# Minibinder design against a PTS EIIB type-4 domain

Target sequence: MPIILARIDDRLVHGQVVEGWLRVINAGFIVVVNDAVAGDEMQSALYSISIPPGIKIECLTVRDAVKKFTCGYFEKEKVLVLFSNPSDVLELIKGGARLDSVNVGGLHFSEGKQQIGKGLSVDEQDVTALQEIAKAGVELEGRVLPMDERLNVIELIAKHYKKEN

Starting binder sequence: QEHVEEKIRRLLELFRKAARSSPKALERFFEYVERMLESWGISPEYREMVREALETYRKNRNVDSAFRALKEVLEKFFRELRRREERRRRQ

Co-folded model of the target and the binder:
Amino acid sequence: MPIILARIDDRLVHGQVVEGWLRVINAGFIVVVNDAVAGDEMQSALYSISIPPGIKIECLTVRDAVKKFTCGYFEKEKVLVLFSNPSDVLELIKGGARLDSVNVGGLHFSEGKQQIGKGLSVDEQDVTALQEIAKAGVELEGRVLPMDERLNVIELIAKHYKKEN
Amino acid sequence: QEHVEEKIRRLLELFRKAARSSPKALERFFEYVERMLESWGISPEYREMVREALETYRKNRNVDSAFRALKEVLEKFFRELRRREERRRRQ
Repeated sequence: MPIILARIDDRLVHGQVVEGWLRVINAGFIVVVNDAVAGDEMQSALYSISIPPGIKIECLTVRDAVKKFTCGYFEKEKVLVLFSNPSDVLELIKGGARLDSVNVGGLHFSEGKQQIGKGLSVDEQDVTALQEIAKAGVELEGRVLPMDERLNVIELIAKHYKKEN
Repeated sequence: QEHVEEKIRRLLELFRKAARSSPKALERFFEYVERMLESWGISPEYREMVREALETYRKNRNVDSAFRALKEVLEKFFRELRRREERRRRQ
């Protein structure tokens, strides 16, 4: 399986944090799955400049990521895949890509979101997507850095998220 | 060394592309650089220098002075990043 870490971080390529993960996993390829980034040449170029030398990077739409992960394009690679939100992860899974676990690394607070843990704020769309990911048999673990305590994200939602209605 | 110079060259090429496009594109480029520097967590000084350069550019719209300010920040930042990597290797 080419994906050795799947991470949700709404800042995507976040220099020191991504570098910290790269020190503990043996990834040779970073794939950023985000429609806005894939269409933004400036942002894509800046990500390419900011990663360590010798690491390959591609920024893909969700649709192109589904195609490439299911057709064997990354078959011989060790991939760190980055998403900015849970809905895109769910779309990749529904498209046929296999994931055992997703690291929920950062979902920052903004209006309309509820904090469920340190660095983890979610709205109803996020919660729905995360619950669907878990229902598909995918572990959802919360850590910012590799050495942090692995938090159970579904338990954090159940404990701290208040549904509106 | 060689790697640092290439990164700076690529960033300055992106600066010029943004500057030729529009003042808003250049402001957006400064914001992207600010976030890139912040994400490394080396020192808040570099982020603040980029922010100051952006604020000055917003007021005077002087592309040449914005270029020189950004170039200075990037040179200092990547040299510090290299020094940290060299210290890490010795240990």

The target was a PTS EIIB type-4 domain-containing protein from unclassified Elusimicrobiota, possibly a single domain of it, and the binder was a helical protein of 91 residues. All structures and outcomes here were computed, with the modelled interface as the basis for comparison, and none was measured.

The site centred on the target helix bearing E41, M42, Q43, A45, L46, S48, I49 and S50, flanked by D40 and P53. Binder helix 1 lay along it, while helix 2 reached from M42 across to target H14, G15 and Q16. Binder helix 4 approached target E19 and R23. Each variant was compared with the reference, the best design up to that point.

Variant 1. R10E was computed to be unfavorable. In binder helix 1, R10 had hydrogen-bonded to target S48 and rested against I49. Glutamate kept only the I49 contact, and binder Y32 also left target Q43. The shorter, acidic side chain may have been a poorer partner for S48, although the lost bond need not have been the whole cause. R10 was retained.

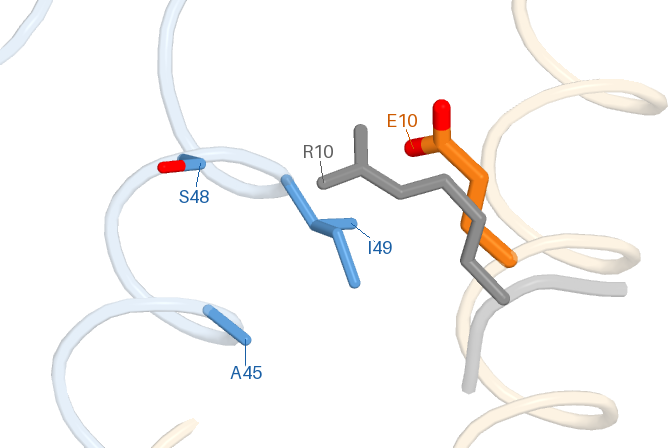
R10E beside target A45, S48 and I49, with the old side chain in gray, the new one in orange and target residues in blue. Dashes in these pictures mark polar contacts in a single prediction; a bond that most other predictions lack is treated as absent in the text.

Variant 2. H3L with W40Y was predicted to be tolerated, with no clear change. Leucine took over the histidine's contact between helix 1 and target P53. In helix 2, tyrosine still touched target G15 but lost the S50 contact made by the larger tryptophan. A smaller aromatic ring apparently sufficed in this pairing, but neither substitution was kept.

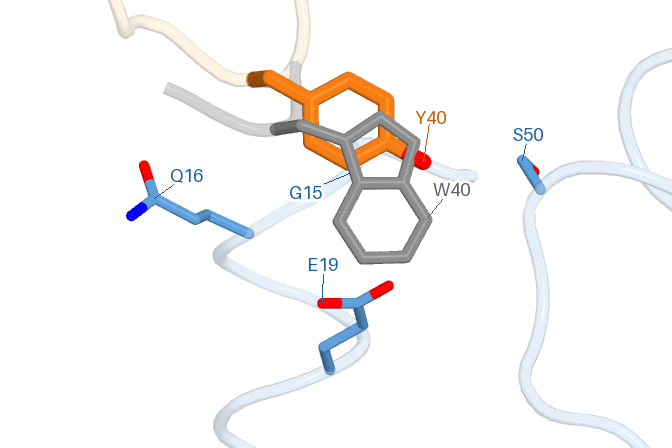
W40Y with target G15, Q16, E19 and S50.

Variant 3. K7L with G41N came out behind in the prediction. Binder K7, in helix 1, had both packed against target I49 and hydrogen-bonded to its backbone, whereas leucine could only pack. In a binder loop, G41 had grazed target Q16, and asparagine found no lasting partner. Either the missing donor or the loss of a flexible glycine could have been responsible, and both substitutions were dropped.

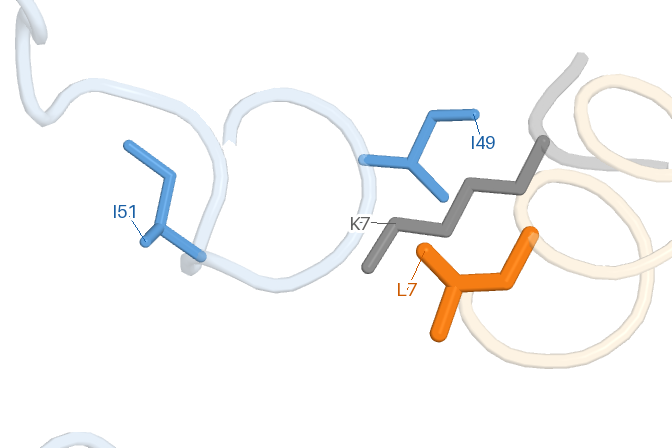
K7L next to target I49 and I51.

Variant 4. For R10D with Y32M, the predicted effect was neutral. Aspartate, like glutamate earlier, kept target I49 and lost the bond to S48. In helix 2, methionine gave up the tyrosine's hydrogen bond to target D40 but still covered M42, Q43 and L46. Neither bond therefore seemed essential, though one substitution may have offset the other. The reference was unchanged.

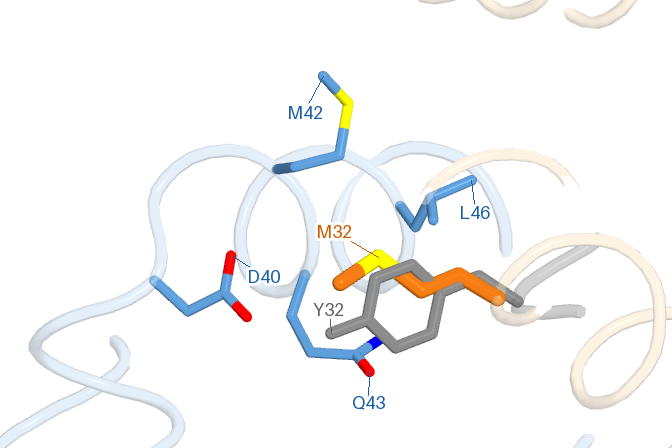
Y32M among target D40, M42, Q43 and L46.

Variant 5. L14I was expected to help. This helix 1 leucine had contacted target M42, A45 and L46, and isoleucine kept A45 and L46. Binder F29 gained L46 as Y32 lost it, and binder K7 lost its backbone bond to target I49. The branched side chain may have let the hydrophobic surfaces fit together better, but the contacts alone did not explain the gain. This design became the reference.

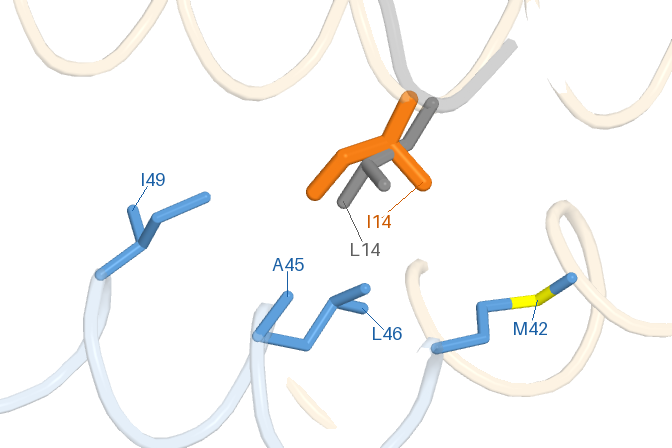
L14I facing target M42, A45, L46 and I49.

Variant 6. K7Y with R10I was predicted to be severely damaging. Binder K7 and R10 had both lain against target I49, with R10 also bonding to S48, and without them the binder could not be placed reliably. Replacing flexible, charged side chains with a bulky ring and a branched hydrophobe may have suited this partly polar helix end poorly. Their separate effects were unknown, and the pair was discarded.

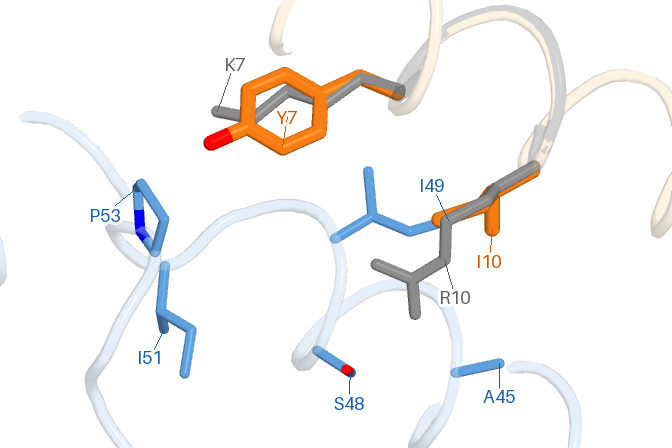
K7Y and R10I, laid onto the earlier design's pose, near target A45, S48, I49, I51 and P53.

Variant 7. K7R with F29L came out ahead in the prediction. Where lysine had only packed against target I49, arginine also hydrogen-bonded to the backbone of S48, I49 and I51. Its guanidinium group plausibly suited the free carbonyls at the end of the target helix. In helix 2, leucine kept the phenylalanine's contact with target M42 but not L46.

The binder also shifted: its L11 reached target A45, its F15 reached M42, and its I14 traded L46 for E41, while R10 let go of S48 and I49. Neither substitution could be credited alone, and both entered the reference.

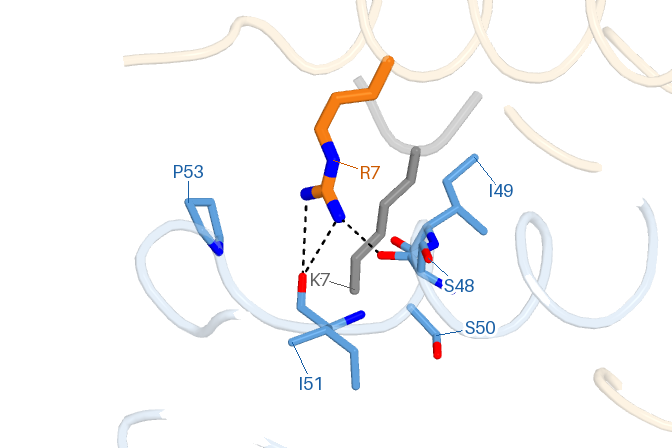
K7R with target S48, I49, S50, I51 and P53, the old binder laid onto the new pose.

Variant 8. The predicted effect of Y32H with S39G was negative. Histidine kept the bond to target D40 and the packing on M42, Q43 and L46, and added a bond to Q43, but no longer packed against D40. Further along helix 2, glycine lost the serine's contact with target H14 and formed a backbone bond to G15. Binder R10 regained target S48 and I49, while R7 stopped packing on I49. A smaller ring or a glycine-loosened helix might have outweighed the new bonds, and neither substitution was adopted.

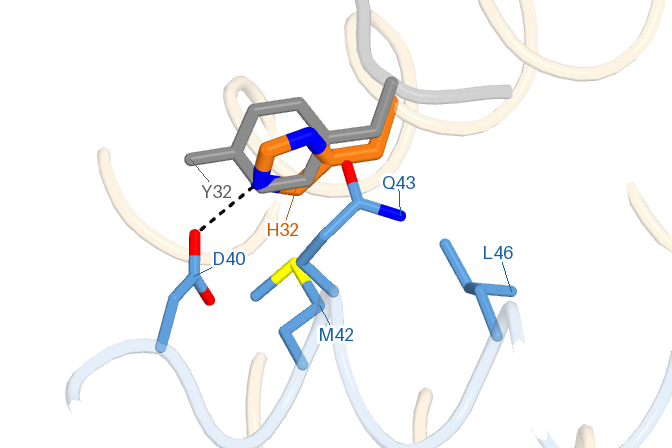
Y32H with target D40, M42, Q43 and L46.

Variant 9. L29I with R88K made little difference in the prediction. Isoleucine touched target M42 as leucine had. In helix 4, lysine stopped packing against target R23 and bonded to the backbone of E19, but its positive charge remained near R23. These conservative changes seemed to preserve the local chemistry, and the reference stood.

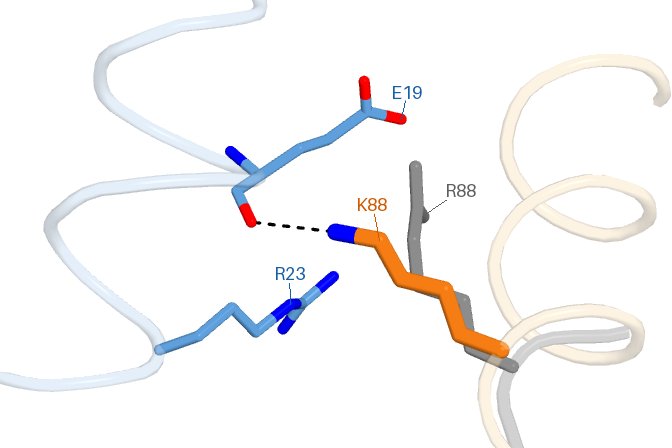
R88K near target E19 and R23.

Variant 10. A25L was computed to be strongly unfavorable. Both alanine and leucine touched target M42 from helix 2. With leucine, however, binder A18 lost M42 and binder S39 lost target H14, while binder F15 gained A45. The larger side chain probably crowded M42 and disturbed the seating of the helices, so A25 stayed.

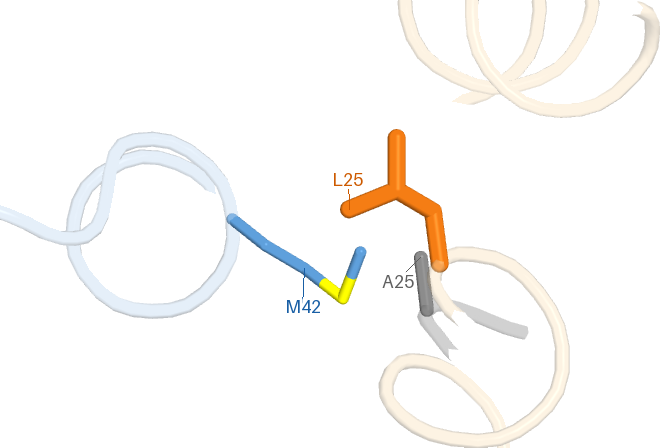
A25L against target M42.

Variant 11. M36L was expected to hurt. In the reference, this helix 2 methionine packed against target L46. Leucine contacted S50 instead, and binder L29 picked up L46. The unbranched, flexible methionine perhaps fitted this space better, and it was kept.

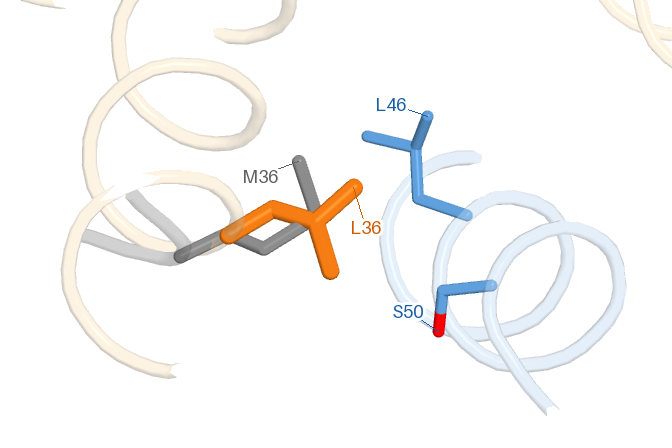
M36L with target L46 and S50.

Variant 12. S39N with W40S came out far behind in the prediction. Binder S39 had touched target H14, and W40 had by now spread over H14, G15, V18, E19 and S50. The variant gave no dependable binding arrangement. Losing the broad ring was a plausible cause, since tyrosine had been tolerated there, but asparagine may also have contributed. Both substitutions were set aside.

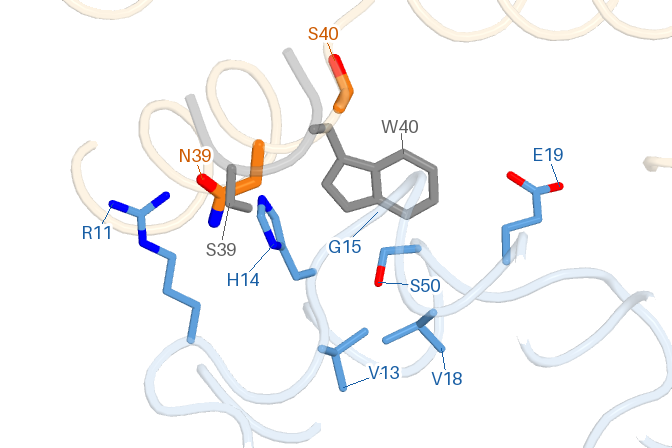
W40S and S39N with target R11, V13, H14, G15, V18, E19 and S50.

Variant 13. Y32N had a large negative predicted effect. Tyrosine had bonded to target D40 and covered D40, M42, Q43 and L46, whereas asparagine only brushed Q43 and L46. Binder A25 and R28 also lost target M42, and W40 lost H14. Given the earlier result with methionine, nonpolar bulk seemed to matter more here than the hydroxyl. Y32 remained.

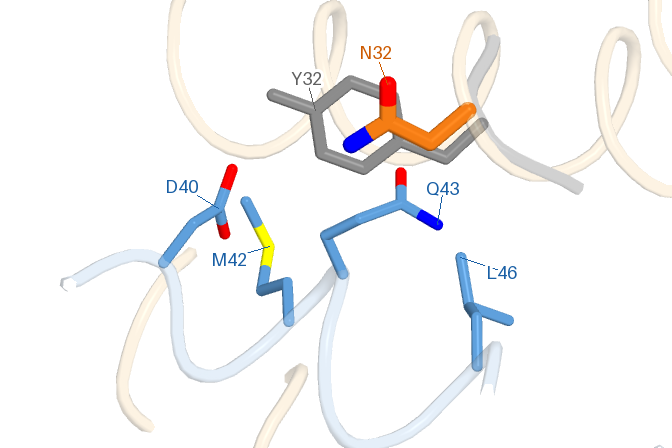
Y32N beside target D40, M42, Q43 and L46.

Variant 14. R7F with A25V was expected to hurt badly. Binder R7 had bonded to the backbone of target S48, I49 and I51, and A25 had sat against M42. No credible pose emerged for the variant. Phenylalanine could not donate those bonds, and valine may have crowded M42 as leucine seemed to, so either could have been the cause. Neither was carried forward.

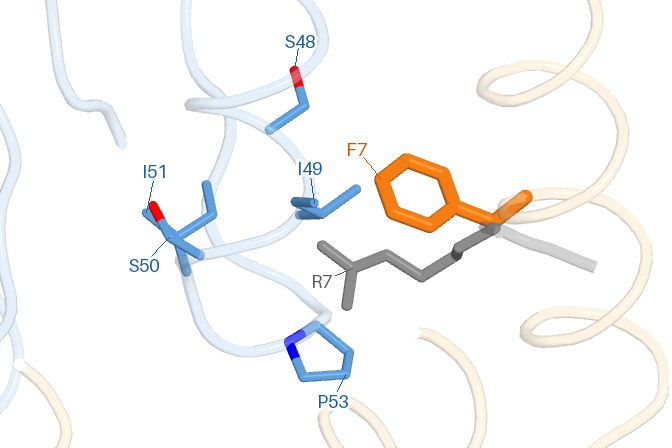
R7F near target S48, I49, S50, I51 and P53.

Variant 15. L11F with S21R was predicted to be advantageous. In helix 1, leucine had touched target A45, L46 and I49, while phenylalanine contacted only I49. Neither residue at binder position 21 made a persistent target contact. The pose moved: binder R10 recovered target S48 and I49, and I14 exchanged E41 for L46, while R7 stopped packing on I49 and F15 left M42. The ring may have reseated helix 1, but an indirect contribution from R21 could not be excluded. Both substitutions were kept.

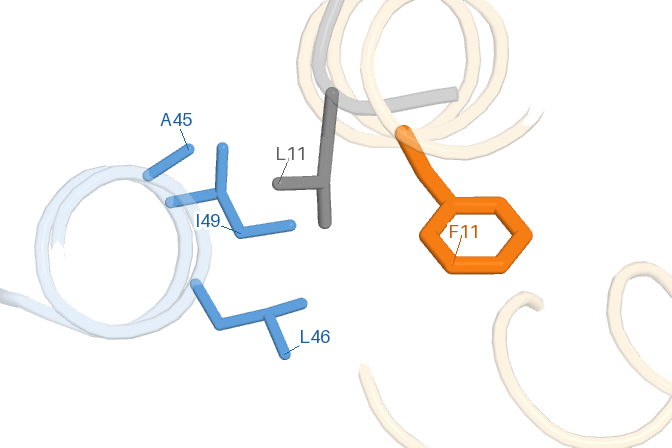
L11F with target A45, L46 and I49.

Variant 15 was the best design overall, carrying K7R, L11F, L14I, S21R and F29L. It came out far ahead of the start in the prediction, and its interface was modelled with confidence.

Final binder sequence: QEHVEERIRRFLEIFRKAARRSPKALERLFEYVERMLESWGISPEYREMVREALETYRKNRNVDSAFRALKEVLEKFFRELRRREERRRRQ

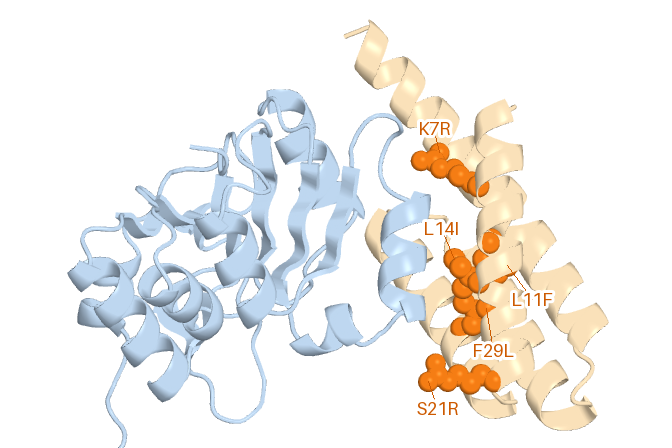
The whole final complex, with the target in pale blue, the binder in pale orange and side chains that differ from the start as orange spheres.

For this target, the predictions favored hydrophobic cover over its M42, A45, L46 and I49, supplied by binder F11, I14, L29, Y32 and M36. Position 32 did best with a large side chain, 36 with methionine and 25 with alanine. Around that patch, the favored design used binder R7 to bond to the backbone at the target helix end, R10 to reach S48, and K17 to pair with E41. A small polar residue at binder 39 and an aromatic at 40 suited the target surface around H14 and G15. Binder R84 and R88 formed salt bridges with target E19, although their benefit was not isolated.

The predictions argued against leucine at binder 25 or 36, glutamate at 10 and asparagine at 32. Hydrophobic residues at 7 and serine at 40 also fared poorly, though only in combination with other substitutions.